The binder covered a surface of a DUF2087 domain-containing protein from Chloroflexota where helices and loops meet, placing aromatic and aliphatic side chains beside polar and charged ones. Every judgment of binding here came from a prediction of the interface, and the structures too were computed rather than measured.

Target sequence: MRVVSLEINPSYYRKLFAQWTSNHPSLPEFPEDQKQRLVALHFVMMAFEEGVDYSEEDLNQGIRDRNLFATDHVQIRLSLINNGFLIQIKGSGTDSYRPSRLYLNKANWDPSIPGIS

Starting nanobody sequence: EVQLVESGGGVVQPGRSLRLSCAASGFTSSLYLMHWVRQAPGKGLEWIGNILTDVPPNYNPSLKSLVTISRDDSTNTLYLQMNSLRAEDTAIYYCARINYGYPSKPSGYWGKGTLVTVSS

Modelled complex:
Amino acid sequence: MRVVSLEINPSYYRKLFAQWTSNHPSLPEFPEDQKQRLVALHFVMMAFEEGVDYSEEDLNQGIRDRNLFATDHVQIRLSLINNGFLIQIKGSGTDSYRPSRLYLNKANWDPSIPGIS
Amino acid sequence: EVQLVESGGGVVQPGRSLRLSCAASGFTSSLYLMHWVRQAPGKGLEWIGNILTDVPPNYNPSLKSLVTISRDDSTNTLYLQMNSLRAEDTAIYYCARINYGYPSKPSGYWGKGTLVTVSS
Repeated sequence: MRVVSLEINPSYYRKLFAQWTSNHPSLPEFPEDQKQRLVALHFVMMAFEEGVDYSEEDLNQGIRDRNLFATDHVQIRLSLINNGFLIQIKGSGTDSYRPSRLYLNKANWDPSIPGIS
Repeated sequence: EVQLVESGGGVVQPGRSLRLSCAASGFTSSLYLMHWVRQAPGKGLEWIGNILTDVPPNYNPSLKSLVTISRDDSTNTLYLQMNSLRAEDTAIYYCARINYGYPSKPSGYWGKGTLVTVSS
């Protein structure tokens, strides 16, 4: 039984990004709202291919490249792991990171939203 | 390698229109927030606007009646349409993929710029 009640549709998506991109040169703070945070983290994940394991360096660069917020990439990476977007894989030297689509279960995502289908 | 190349600048008479292009390579520009910025002689950088796919462009309020930002995803190219040009619009025009997220210092990828001179 699914108990998730969050709806993420195209109009909500467009509204959020219109807000987040409208304050140049000031960057918005990373959202604290759970629904907004899922959308922000999803946008970051669009830099990464499913089925590819990333070094920490490559992962961090991908995060920095898509970061719309004043929050640093380390905090975003931790949020990605804690919210089911990334799996940290312990290695015999350095860790690697695997994209995960488990976060899709946290909301009802309209399939027309970029990166969902 | 990420590259941005602006073109379309030149000398133009006041009151005319001009369309600048920004050819992106090494990345899919439609996946990123992209900016147009200009620098007039002896002045600092002035933000013109930005564009993100499926989101209406944002513009500097002082310029919004004069400019339109658009993109062509099939050619990975951004455009800046400028109308009713004035002498004060003389500047080097840049497109950029800017990331201010950490630290507050701007970082990103900038083109070389294209010079627009508005003169009779």

Numbering is sequential along each chain, not by an antibody scheme. At the start, the binder's CDR2 lay on target F17, A18, T21 and F43, CDR1 reached target H24, D65, R66 and L68, and CDR3 met target L27 and D65. Each variant was built on and compared with the parent sequence, the best design up to that point.

## Variant 1

N50S, N99S, Y100N and G101Y together were computed to be strongly unfavorable. In the parent sequence, N50 hydrogen-bonded to the backbone of target T21, and Y100 rested on target L27. Shorter side chains may have lost both contacts, but the variant could not be placed reliably.

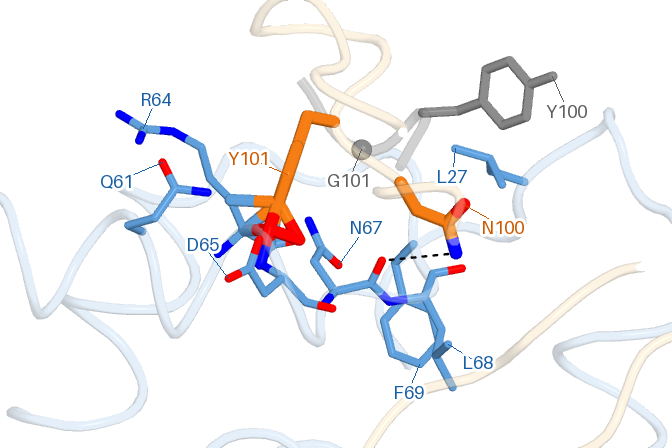
Y100N and G101Y near target L27, R64 and D65, with old side chains gray, new ones orange and target residues blue. Each close-up shows one of several predicted models, with close polar atoms joined by dashes; the text goes by what most predictions agree on, which may be fewer bonds.

## Variant 2

The pair H35L and L52H was computed to be highly unfavorable. Binder H35 had lain against target H24, and L52 against target F17 and F43. The new pose was uncertain. A polar histidine may suit those phenylalanines poorly, though either mutation could have been responsible.

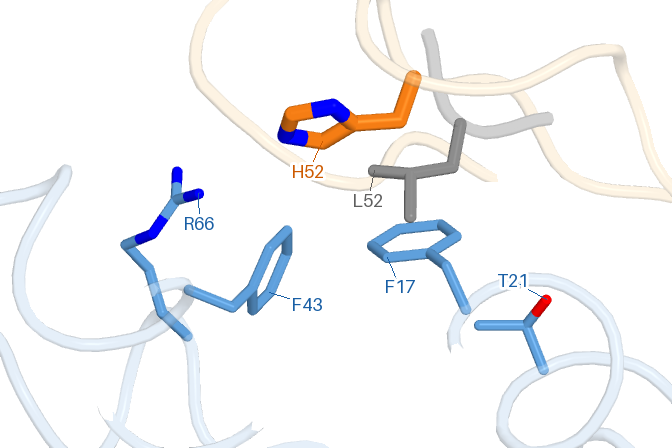
L52H beside target F17 and F43.

## Variant 3

Y100I with P106D was computed to be neutral and was not kept. Isoleucine only grazed target L27 and N67, where tyrosine had packed against L27, suggesting that the ring contributed little. Binder position 106 made no lasting contact in either form.

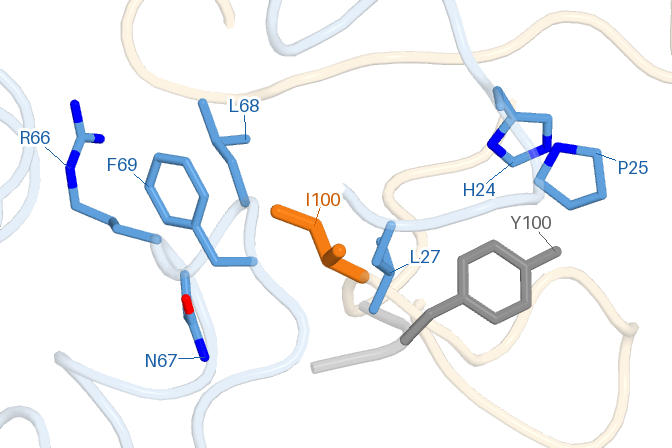
Y100I near target L27 and N67.

## Variant 4

Combining L52G, N99G, Y100F and Y102S was computed to be very unfavorable. Glycine removed the binder side chain that had covered target F17 and F43. That was a plausible cause, but no dependable pose emerged and the CDR3 mutations may have contributed.

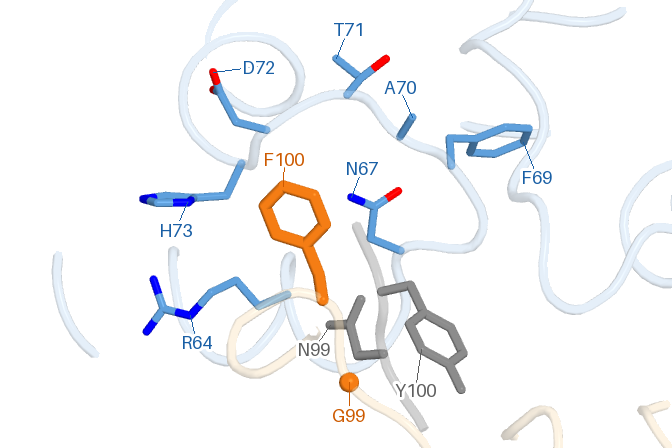
Y100F and N99G near target R64, N67 and F69, with the variant laid onto the parent's pose.

## Variant 5

V55L and P100's introduction through Y100P were together computed to be unfavorable. Binder V55 had fitted against target F17 and A18, and Y100 against target L27. The variant's placement was too doubtful for contacts to explain the result.

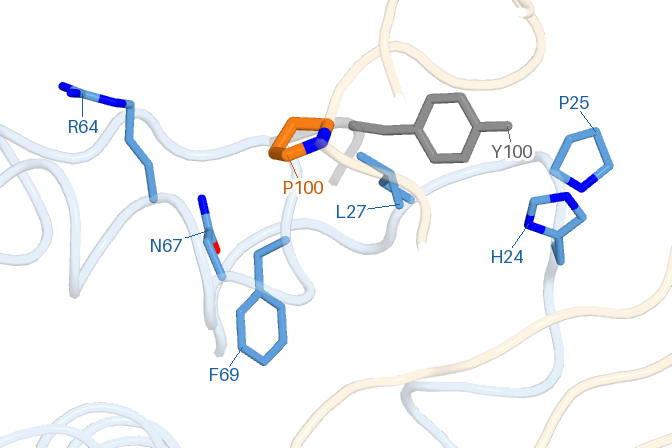
Y100P near target H24, P25 and L27.

## Variant 6

The computed effect of L31G, Y32L, Y100F and G101P was neutral, so the parent sequence stayed. In CDR1, the backbone hydrogen bond and packing with target R66 were lost, although L32 still met target D65. In CDR3, F100 lay on target H24 and P101 on target L27, perhaps offsetting those losses.

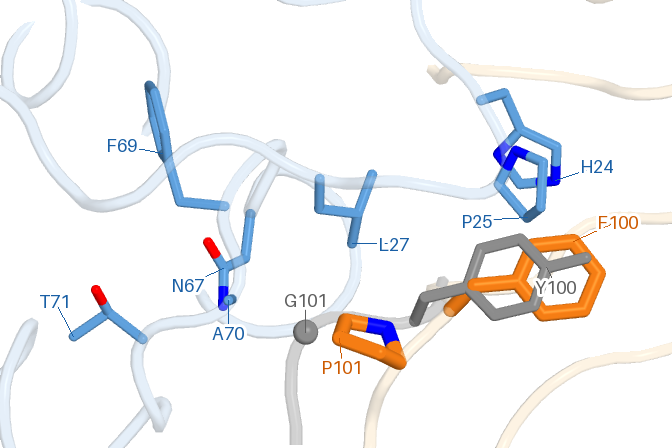
Y100F and G101P beside target H24 and L27.

## Variant 7

N99R, Y100P, Y102P and P106D were computed to be strongly favorable, and this variant became the parent sequence. The pose shifted. Binder N99 had only brushed target R64 and D65, whereas R99 lay along target L27 and hydrogen-bonded to the backbone of target F69. Binder P100 contacted target L68 as well as L27, P102 gained target P25, and D106 made no steady contact.

The prolines may have stiffened CDR3 in a shape that fitted the target's loops. No single mutation was isolated, and Y100P and P106D had each appeared earlier in variants that brought no gain.

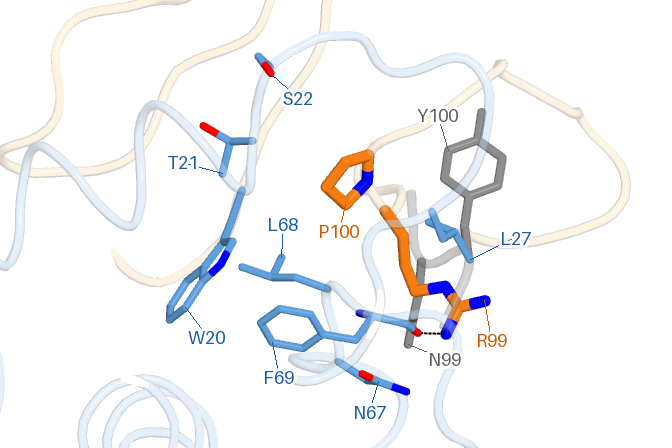
Y100P and N99R near target L27, L68 and F69, with the old binder laid onto the new pose.

## Variant 8

L31E plus N50T was computed to be unfavorable. Binder E31 kept the backbone bond to target R66 and added packing against target M46, but T50 bonded to target H24 instead of T21. The binder shifted toward target R14 and P25, while its L33 and N58 lost interactions with target T21. That looser hold on T21 probably outweighed the gains.

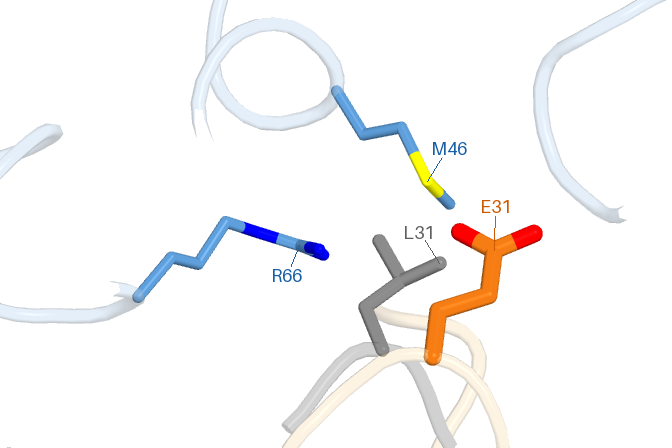
L31E beside target M46 and R66.

## Variant 9

For N50L, P100L, G101N and Y109H, the computed outcome was strongly unfavorable. Leucine could not replace the side-chain hydrogen bond from binder N50 to target T21, and the proline that had met target L27 and L68 was gone. Without a trustworthy pose, both remained only possible causes.

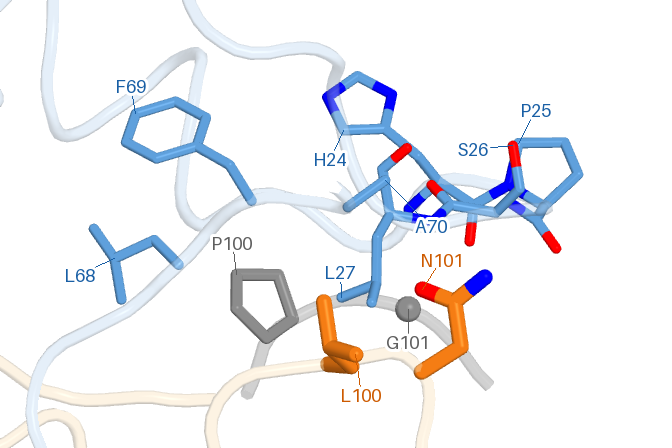
P100L and G101N near target L27 and L68, with the variant laid onto the parent's pose.

## Variant 10

N50S and P100T were computed to be markedly unfavorable. Binder S50 scarcely reached target T21, and T100 only skimmed target L27, N67 and F69. Binder R99 also left target L27 for R64. Both CDR2 and CDR3 thus appeared to lose their fit.

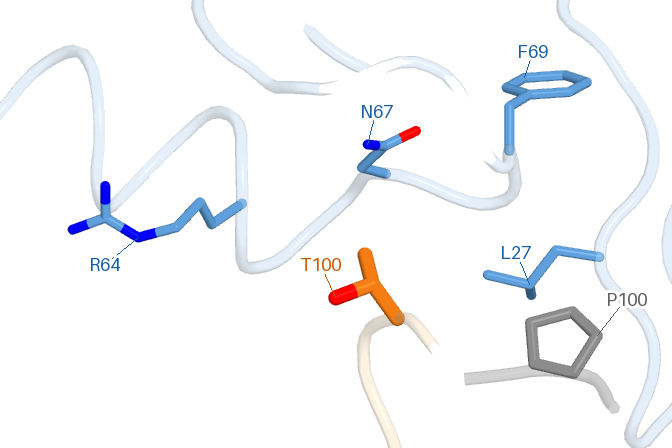
P100T near target L27, N67 and F69, with the old binder laid onto the new pose.

## Variant 11

Introducing D54G and P100Y was computed to be unfavorable. Binder position 54 hardly touched the target before or after. Y100 kept target L27 but not L68, and binder P102 lost target P25. A new backbone hydrogen bond from binder G101 to target H24 apparently did not compensate.

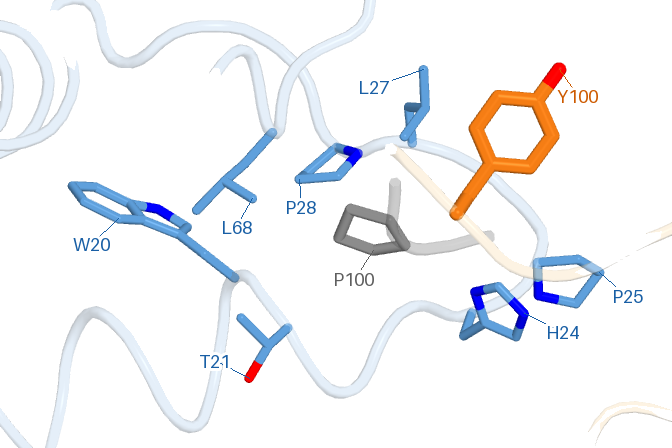
P100Y near target H24, L27 and L68.

## Variant 12

N58R with P100A was computed to be very unfavorable. Binder N58 had hydrogen-bonded to target T21 and rested on S22, where arginine may have been too long. Alanine also lacked the ring that had met target L27 and L68. The pose was too uncertain to test either idea.

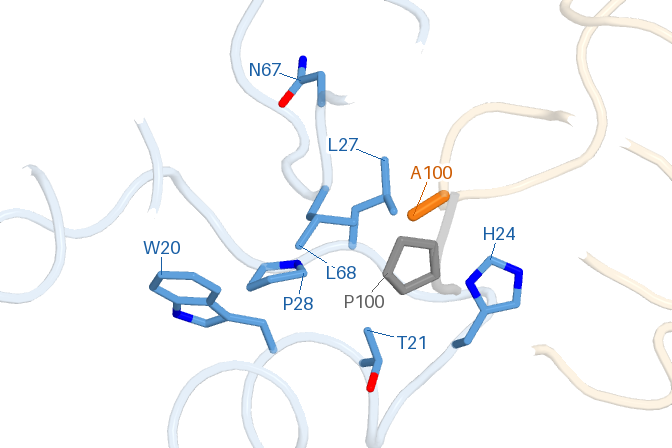
P100A near target T21, L27 and L68.

## Variant 13

The adjacent mutations G101S and P102Y were computed to be highly unfavorable. Binder Y102 did not retain proline's contact with target P25, R99 came off target L27, and Y32 came off target D65. Glycine and proline have unusual backbone preferences, so replacing them may have reshaped the loop.

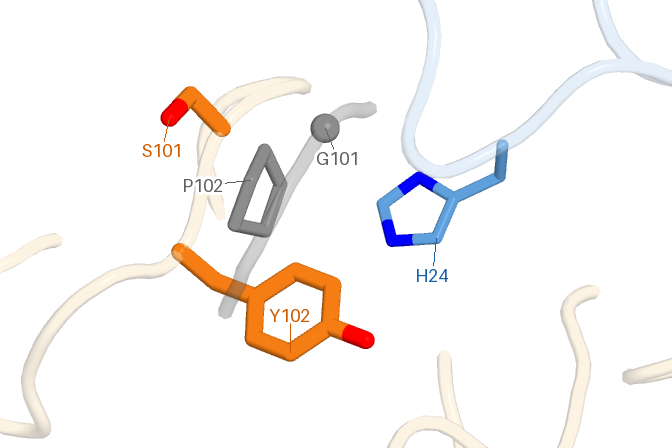
G101S and P102Y near target H24, with the old binder laid onto the new pose.

## Variant 14

Together, G101S, P102E, P103F and K105P were computed to be unfavorable. In a shifted pose, binder F103 met target H24, and R99 formed a salt bridge with target D65 but approached the like-charged target R64. Packing on target P25 was lost, as was CDR1 packing on target D65, R66 and L68, which likely cost more than was gained.

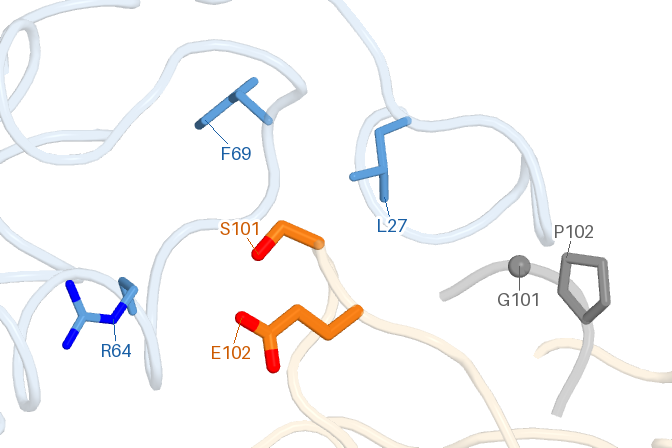
G101S and P102E near target L27 and R64, with the old binder laid onto the new pose.

## Variant 15

D54A and V55I were computed to be favorable, and both entered the parent sequence. Binder D54 had only grazed target R14 and P114, whereas A54 settled against target Y13 and P114. Binder I55 kept target F17 and exchanged A18 for R14, while N58 lost target S22. A small nonpolar residue may suit that tyrosine and proline better than aspartate does.

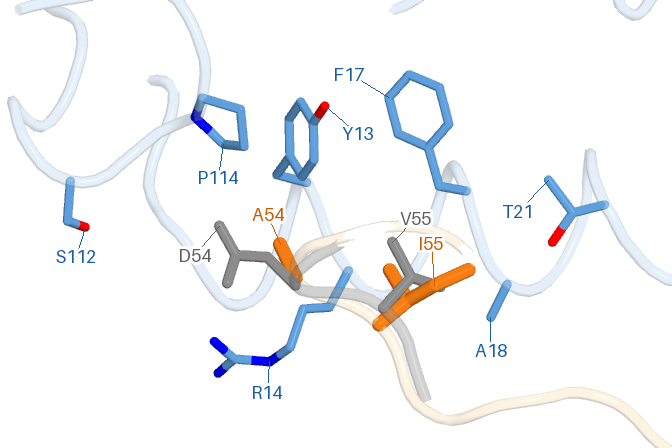
V55I and D54A beside target Y13, R14, F17 and P114.

## Variant 16

Y32F paired with L52R was computed to be strongly unfavorable. Binder position 32 lost its hydroxyl near target D65 and R66, and a charge replaced the leucine on target F17 and F43. The latter seemed the likelier cause, although no reliable pose supported it.

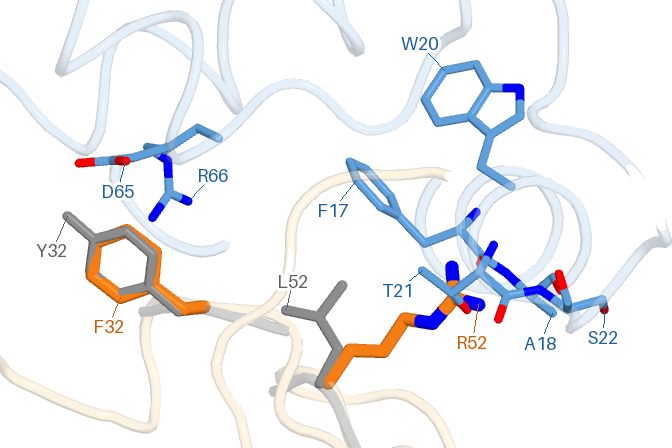
L52R and Y32F near target F17, D65 and R66, with the variant laid onto the parent's pose.

## Variant 17

S29F and I55V were computed to be favorable and were carried forward. The restored binder V55 contacted target Y13, F17 and A18. Binder P56 took over target R14, L31 gained target M46, and N58 regained target S22, while L33 lost target L68 and A54 lost target Y13. Valine may have let CDR2 seat more evenly. Binder position 29 had no steady contact in either form, so any contribution was presumably indirect.

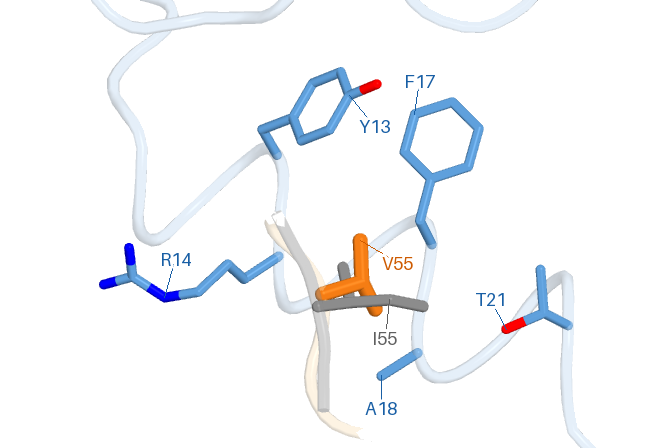
I55V beside target Y13, F17 and A18.

## Variant 18

Y32R and Y109F were computed to be very unfavorable. Binder R32 formed a salt bridge and a hydrogen bond with target D65, but binder R97 lost its own bridge to that residue, and F109 lost tyrosine's light touch there. The two arginines may have competed for one carboxylate.

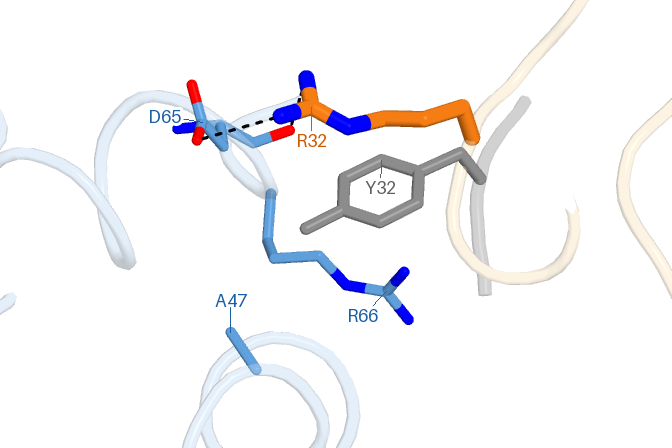
Y32R beside target D65 and R66.

## The resulting design

Variant 17 was the best overall and was computed to be strongly favorable relative to the start, with a confidently predicted interface. It carried S29F, D54A, N99R, Y100P, Y102P and P106D.

Final sequence: EVQLVESGGGVVQPGRSLRLSCAASGFTFSLYLMHWVRQAPGKGLEWIGNILTAVPPNYNPSLKSLVTISRDDSTNTLYLQMNSLRAEDTAIYYCARIRPGPPSKDSGYWGKGTLVTVSS

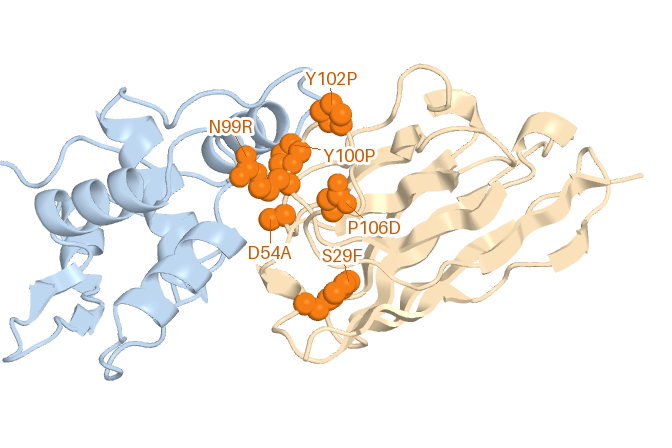
The final complex, with the target pale blue, the binder pale orange and side chains that differ from the start as orange spheres.

## What the target wants from a binder

The predictions favored a compact nonpolar patch in CDR2: L52 on target F17 and F43, A54 on target P114, and V55 on target Y13, F17 and A18. Beside it, they favored asparagines at binder positions 50 and 58, hydrogen-bonded to target T21.

In CDR3 they favored R99, reaching the backbone of target F69, followed by proline, glycine and proline, with P100 against target T21, L27 and L68. Around target D65 and R66, the preferred arrangement was a salt bridge from binder R97, aromatic packing from Y32 and a backbone hydrogen bond from L31.

Every variant that replaced binder N50, L52 or N58, or P100 or P102 once installed, was computed to be unfavorable, although always alongside other mutations. The predictions therefore argued against polar or charged residues facing the target's phenylalanines, a second arginine at target D65, and new contacts made at the expense of those on target T21 and L27.